# Swapping side chains on a nanobody against a bacterial helical protein

The starting design was a 118-residue nanobody aimed at a bacterial protein annotated as containing a nucleotide modification associated domain.

Target: MTFEMVLKQMQAVHEAKNADYGNSFELAADLLGRPVVEVLLSRMIDKVSRAANLVRSGQAAVADESLADTLLDLANYSVLAMLALRDRGAVEYSR

Starting nanobody: QVQLVETGGGLVQPGGSLKLSCAASGSSVSRYVMGWYRQAPGKQRELVATMYPKGSTYSEDSVKGRFTISRDNAKNTVYLQMNSLKPEDTAVYYCNALSPSGNFEEYWGQGTQVTVSS

Computed backbone of the complex, before any changes:
């Protein structure tokens, strides 16, 4: 398994969830009057908490949402947060 | 367990065209990140093209505009259409299926030889 292959897994997960949920982060931010980055950070906190619980419990590989699946979601939320910052002009995404 | 079998390789002149097939069994190609890779003699295997489960595609810069990945879900087959072939495209071409889940499930075919010679 290479770094490039993990990036492909991230892309596939992103496309699947985007097709199912669309712009749900932007909608949540609008309805709550909160920045999109704050909504994404809240989701990332949930994923970090789950990852910690899976490690502590020794169940990293056995659940329907494995530790690796949780980490793929966390990585994708980080990318979405960077894109949200770019749209506000705070961070330029260059590649 | 997924098995992948590549066909369609052969000898072709520069500027010619070739269409590779990757027939899958054991699971649907639409469940995987499908990829075409190639390995020239003495070089590392390199990515050529990717198709994601939802149908989006990507081709590497060296083949962009010349190679197109596609699939036929009814035949459970992924294709690589290769146009404007160059001698540097000479390689063994491999089909790859990568699970999008974190279980790191990955499958490779045995490859098919493509030779572009003037």
């Amino acid at each position: 398994m290479t770094f490039e292959m993990v990036l492909k897994q991230m892309q596939a997960v992103h496309e699947a969830k985007n097709a199912d949920y669309g712009n749900s982060f932007e909608l949540a931010a609008d309805l709550l009057g909160r920045p999109v980055v704050e909504v994404l950070l809240s989701r990332m906190i949930d994923k970090v908490s789950r990852a910690a619980n899976l490690v502590r419990s020794g169940q990293a590989a056995v659940a329907d949402e494995s530790l690796a699946d949780t980490l793929l979601d966390l990585a994708n939320y980080s990318v979405l947060a960077m894109l949200a910052l770019r749209d506000r002009g705070a961070v330029e995404y260059s590649r | 367990q997924v098995q992948l079998v590549e066909t369609g390789g052969g000898l072709v002149q520069p500027g010619g065209s070739l269409k590779l097939s990757c027939a899958a069994s054991g699971s649907s190609v639409s469940r995987y990140v499908m990829g075409w890779y190639r390995q020239a003699p003495g070089k590392q295997r390199e990515l050529v093209a990717t198709m994601y489960p939802k149908g989006s595609t990507y081709s590497e810069d060296s083949v962009k505009g010349r190679f197109t990945i596609s699939r036929d879900n009814a035949k459970n087959t992924v294709y690589l259409q290769m146009n404007s072939l160059k001698p540097e495209d000479t390689a063994v071409y491999y089909c790859n299926a990568l699970s999008p889940s974190g279980n790191f499930e990955e499958y490779w075919g045995q490859g098919t030889q493509v030779t572009v010679s003037s």

Numbering runs sequentially along each chain, without an antibody scheme. The nanobody lay along the target's N-terminal helix, with Val33 of CDR1 against target Lys8 and CDR2 covering the stretch from there to Ala16. CDR3 touched the target's Met1, Met5 and Gln9 and reached across to its Asp69.

Every structure and binding change here came from a computer model, with nothing measured. Each step made swaps in the best nanobody so far, called the reference.

## Step 1: Gly102 to serine

Serine went in place of Gly102, a CDR3 residue whose backbone hydrogen-bonded to target Asp69. The way I see it, this was a large predicted loss for binding. No reliable complex emerged. Glycine fits tight spaces and unusual backbone angles, and the loop may have needed either ability.

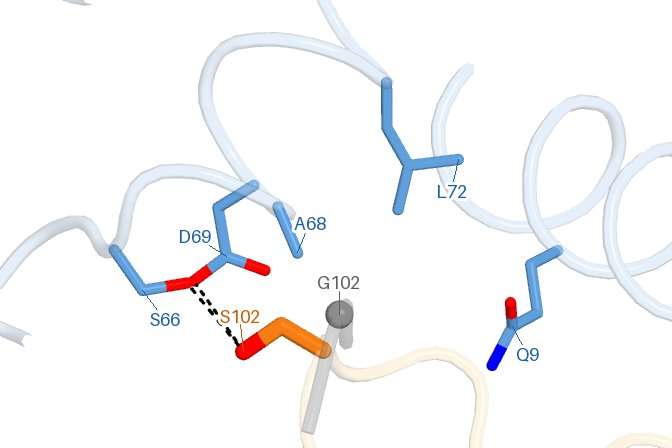
Serine at 102 near target Gln9 and Asp69, with old side chains gray, new ones orange and target residues blue. Only one of the repeated predictions is pictured each time, with dashes for its possible hydrogen bonds; a bond that most other predictions lack is treated as absent in the text.

## Step 2: Phe104 to tryptophan

Tryptophan went in place of Phe104, which rested on target Met1 from CDR3. The change left predicted affinity about the same, so the reference stayed. The larger ring reached the target's Val6 and Gln9 as well, but the extra contact apparently bought nothing.

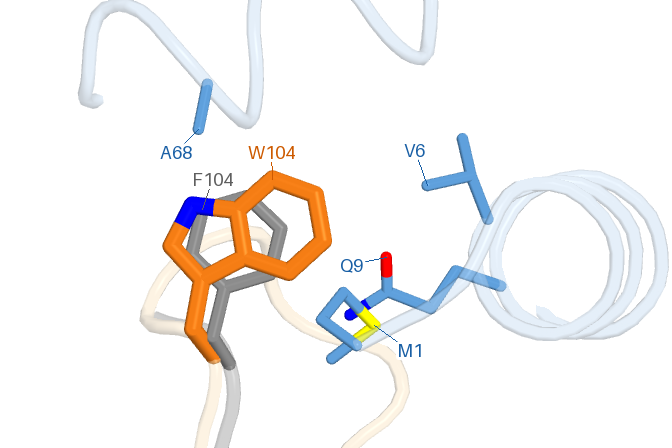
Tryptophan at 104 with target Met1, Val6 and Gln9.

## Step 3: Gly102 to leucine

Leucine was tried in place of Gly102, the backbone partner of target Asp69. Following this swap, the nanobody was predicted to bind far more weakly, with no dependable pose. Polar and greasy replacements had both failed, suggesting a problem of space or backbone shape.

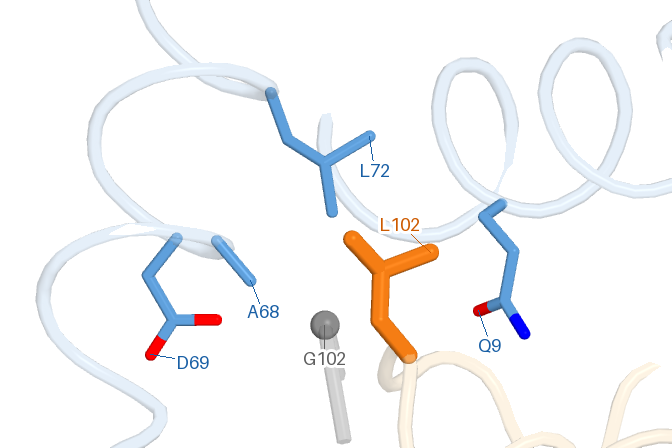
Leucine at 102 with target Ala68, Asp69 and Leu72.

## Step 4: Leu98 to serine, Gly102 to valine

Serine went in place of Leu98, which lay against the target's Met1, Met5 and Gln9, and valine in place of Gly102, beside target Asp69. I read the pair as a large predicted loss. The model found no convincing arrangement. Losing the glycine could explain that alone, leaving the serine's effect unknown.

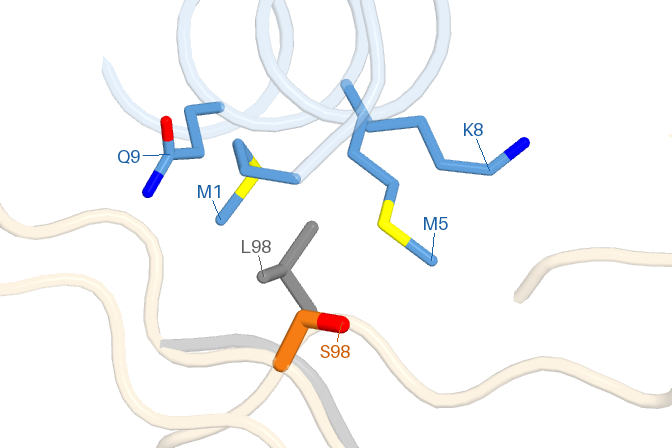
Serine at 98, overlaid on the reference pose, with target Met1, Met5, Lys8 and Gln9.

## Step 5: Val33 to isoleucine, Ser99 to threonine

Isoleucine went in place of Val33, which touched target Lys8, and threonine in place of Ser99, whose backbone bonded to target Gln9. Together they increased predicted affinity, and both entered the reference.

Ile33 added contact with target Ala12, while Thr99 kept the backbone bond. Leu98 shifted from target Gln9 to Lys8, and Phe104 picked up target Met5 and Gln9, while Leu47 and Pro53 loosened their contacts. Slightly fuller side chains may have improved the fit, though neither swap was tested alone.

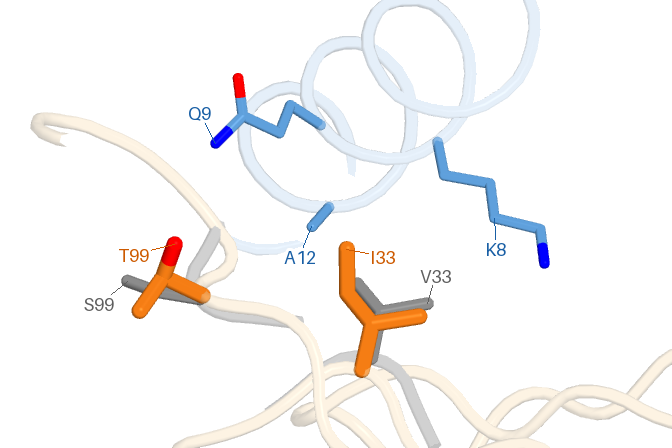
Isoleucine at 33 and threonine at 99 with target Lys8, Gln9 and Ala12.

## Step 6: Pro100 to serine, Gly102 to alanine

Serine went in place of Pro100, which grazed the target's Gln9, Ala12 and Val13, and alanine in place of Gly102, by target Asp69. Following these swaps, modelled binding was weaker.

Ser100 stayed peripheral, and Ala102 kept the backbone bond while touching target Ala68. Ser101 gained a backbone bond to target Gln9, but Phe104 left target Met5. The contacts offer no clear explanation, though a methyl at 102 or the loss of proline's stiffness could have cost something.

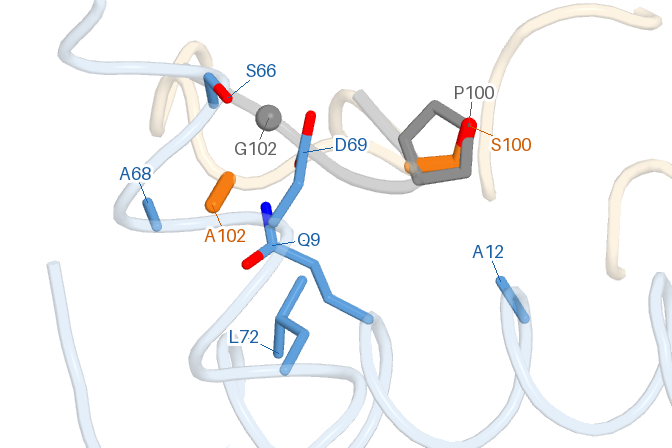
Serine at 100 and alanine at 102 with target Gln9, Ala12, Ala68 and Asp69.

## Step 7: Pro53 to threonine, Asn103 to proline

Threonine went in place of Pro53 in CDR2 and proline in place of Asn103 in CDR3. The old residues only brushed target Ala12 and Gln9, respectively. To my eye, this was a heavy predicted loss, with no trustworthy pose. Such faint contacts hardly explain it, but removing or adding proline may have reshaped a loop.

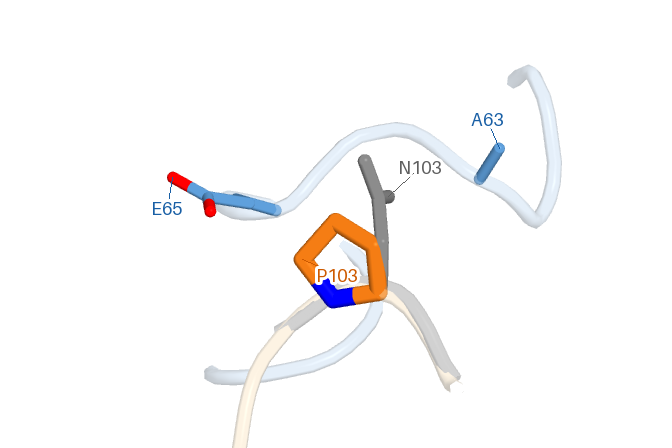
Proline at 103 with target Ala63 and Glu65.

## Step 8: Pro53 to glutamine, Gly102 to serine

Glutamine went in place of Pro53, at the edge of target Ala12, and serine in place of Gly102, bonded to target Asp69. The changes sharply decreased predicted affinity and left the placement uncertain. That serine had already done as much alone, so little can be said about the glutamine.

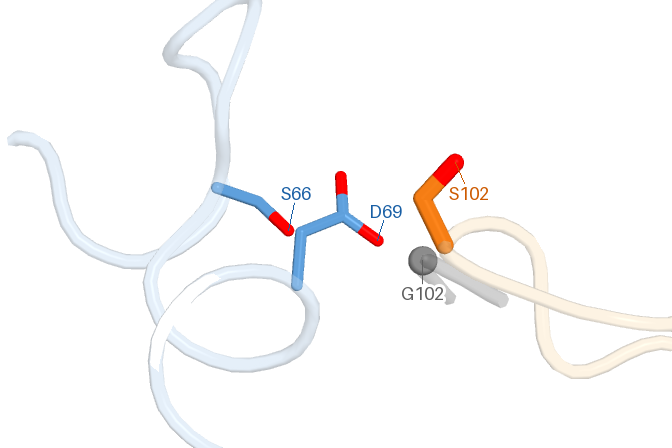
Serine at 102 with target Ser66 and Asp69.

## Step 9: Leu98 to tryptophan

Tryptophan went in place of Leu98, now nestled against target Met5 and Lys8. Following this swap, the nanobody was expected to bind much more weakly. No credible complex formed, probably because the rigid double ring was too large for a spot that suited leucine.

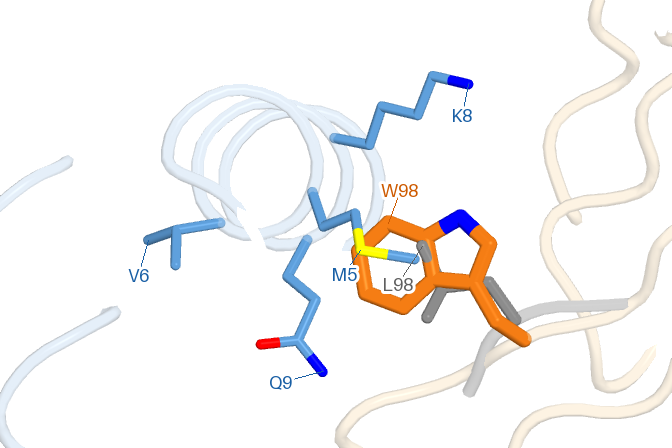
Tryptophan at 98, overlaid on the reference pose, with target Met5, Lys8 and Gln9.

## Step 10: Phe104 to alanine

Alanine went in place of Phe104, which covered the target's Met1, Met5 and Gln9. As I see it, this was a predicted gain, and it joined the reference.

Ala104 only skimmed target Met5 and Gln9, while Ser101 gained a backbone bond to that Gln9. Since tryptophan had been neutral, an aromatic ring seemed unnecessary here, and removing it may have let CDR3 settle better.

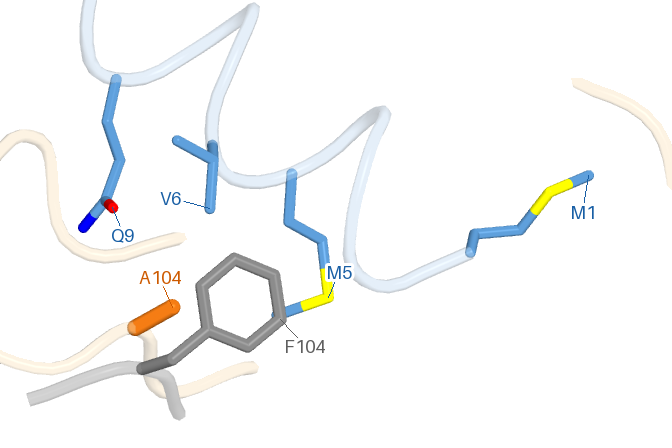
Alanine at 104 with target Met1, Met5 and Gln9.

## Step 11: Tyr52 to lysine, Pro53 to tyrosine

Lysine went in place of Tyr52, which spanned the target's Lys8, Gln11, Ala12 and Glu15, and tyrosine in place of Pro53, just touching target Ala12. The pair greatly reduced computed affinity, and no pose was convincing. Losing a broad ring against the helix is a plausible cause, as is disturbing the neighboring proline.

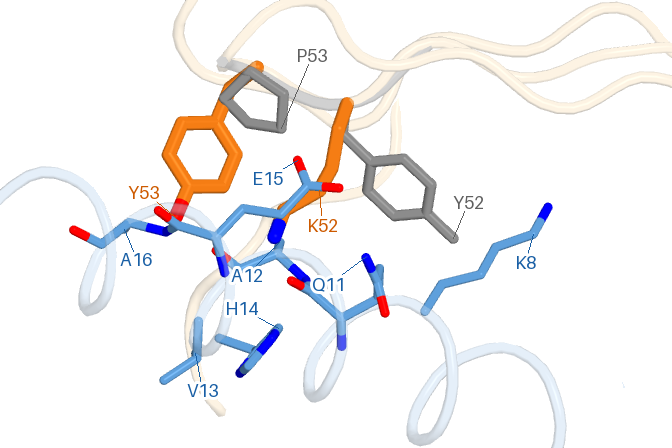
Lysine at 52 and tyrosine at 53, overlaid on the reference pose, with target Lys8, Gln11, Ala12 and Glu15.

## Step 12: Ser56 to aspartate, Glu106 to lysine

Aspartate went in place of Ser56, which hydrogen-bonded to target Glu15, and lysine in place of Glu106, which leaned on target Met5. Afterward, predicted binding was far weaker, without a reliable pose. An aspartate would likely repel target Glu15, although the charge reversal at 106 may also have mattered.

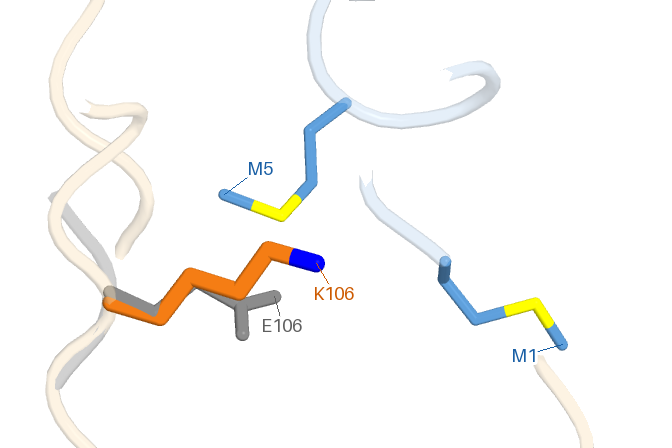
Lysine at 106, overlaid on the reference pose, with target Met1 and Met5.

## Step 13: Gly102 to aspartate, Ala104 to valine

Aspartate went in place of Gly102, whose backbone now bonded to target Gln9 and Asp69, and valine in place of Ala104, lightly touching target Met5 and Gln9. I count this as a large predicted loss. The model could not place the nanobody with confidence. I suspect the aspartate, which added bulk and negative charge beside target Asp69, but the valine was not tested separately.

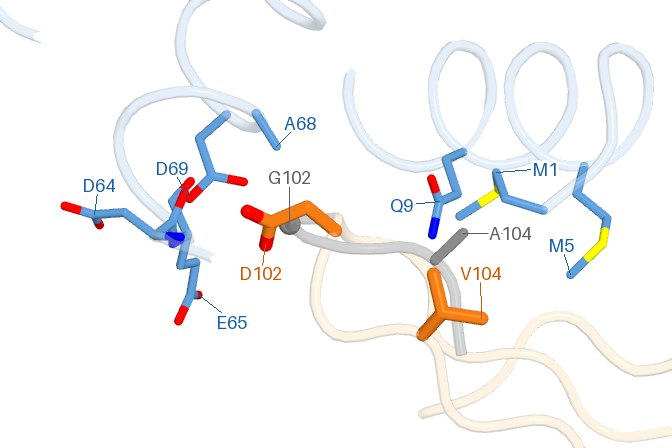
Aspartate at 102 and valine at 104 with target Met5, Gln9 and Asp69.

## Step 14: Pro100 to tyrosine

Tyrosine went in place of Pro100, still just brushing the target's Gln9, Ala12 and Val13. The change decreased predicted affinity steeply and gave no dependable complex. Proline may have been shaping the loop, or the ring may have crowded the helix. Light contact did not mean a free position.

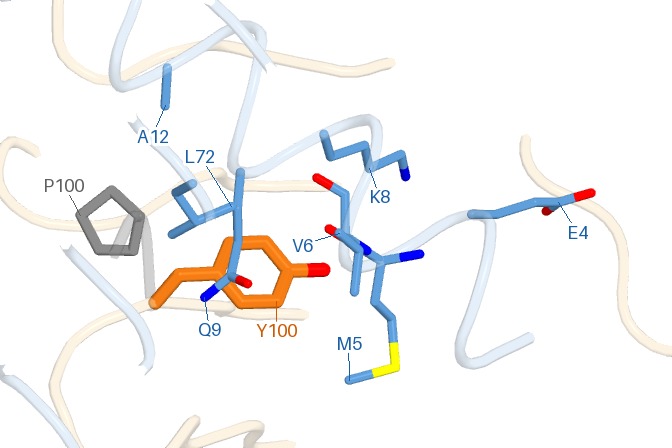
Tyrosine at 100, overlaid on the reference pose, with target Lys8, Gln9 and Ala12.

## Step 15: Tyr52 to phenylalanine, Asn103 to threonine

Phenylalanine went in place of Tyr52, lying along the target helix from Lys8 to Glu15, and threonine in place of Asn103, now against target Asp64. Following these swaps, the nanobody was predicted to bind about as strongly as before, and neither was kept.

Phe52 preserved the same contacts, suggesting that the ring mattered more than its hydroxyl. Thr103 hydrogen-bonded to target Glu65 through backbone and side chain, with no net benefit for the pair.

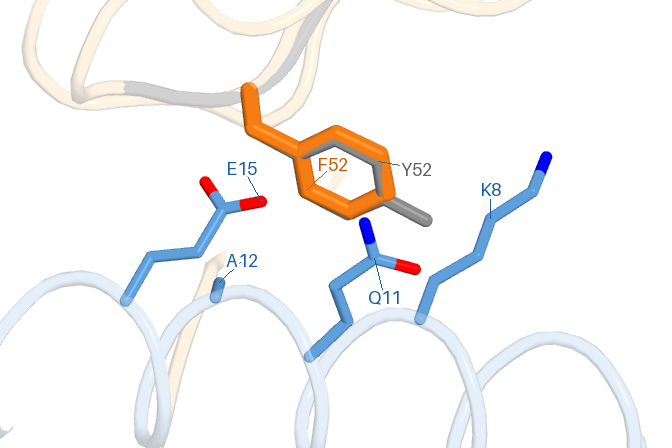
Phenylalanine at 52 with target Lys8, Gln11, Ala12 and Glu15.

## Step 16: Ser101 to histidine, Asn103 to leucine

Histidine went in place of Ser101, backbone-bonded to target Gln9, and leucine in place of Asn103, which touched target Asp64. The way I see it, this was a predicted gain, and both were kept.

His101 retained its backbone bond and added a hydrogen bond to target Asp69. Leu103 lay against target Glu65 and Ala68, with a backbone bond to the former, and Ala104 closed onto target Met5. The pair probably anchored CDR3 more firmly on this second helical patch, though the credit cannot be divided.

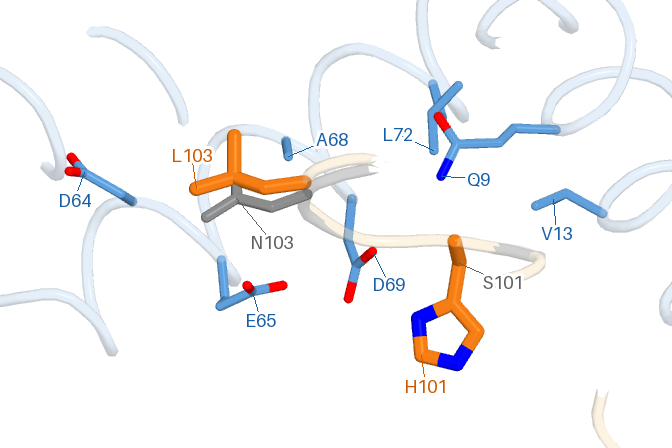
Histidine at 101 and leucine at 103 with target Gln9, Glu65, Ala68 and Asp69.

## What the predictions favor

The best design carried Ile33, Thr99, His101, Leu103 and Ala104. It was predicted to bind far better than the start, with a confidently modelled interface.

Final nanobody: QVQLVETGGGLVQPGGSLKLSCAASGSSVSRYIMGWYRQAPGKQRELVATMYPKGSTYSEDSVKGRFTISRDNAKNTVYLQMNSLKPEDTAVYYCNALTPHGLAEEYWGQGTQVTVSS

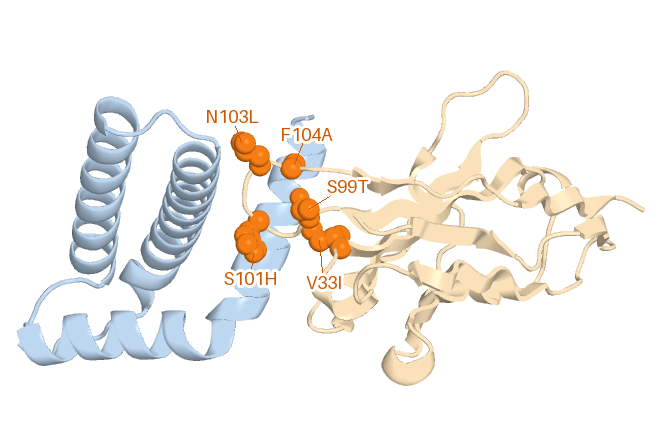
The final complex, with the target pale blue, the nanobody pale orange and changed side chains as orange spheres.

Along the target's N-terminal helix, the predictions favor an aromatic ring at nanobody position 52 and medium aliphatic side chains at 33 and 98, all meeting target Lys8, which also hydrogen-bonded to the nanobody's Tyr37. Target Glu15 appears to suit a neutral hydrogen-bond partner such as Ser56.

In CDR3, they favor backbone bonds to target Gln9 from positions 99, 101 and 102, with glycine at 102, proline at 100 and a small residue at 104. Histidine at 101 and leucine at 103, taken together, suited the patch around the target's Glu65, Ala68 and Asp69.

They argue against any side chain at 102 and against large rings at 98 or 100. More tentatively, since those swaps came in pairs, they discourage replacing Pro53, putting proline at 103, or setting acidic residues opposite target Glu15 and Asp69.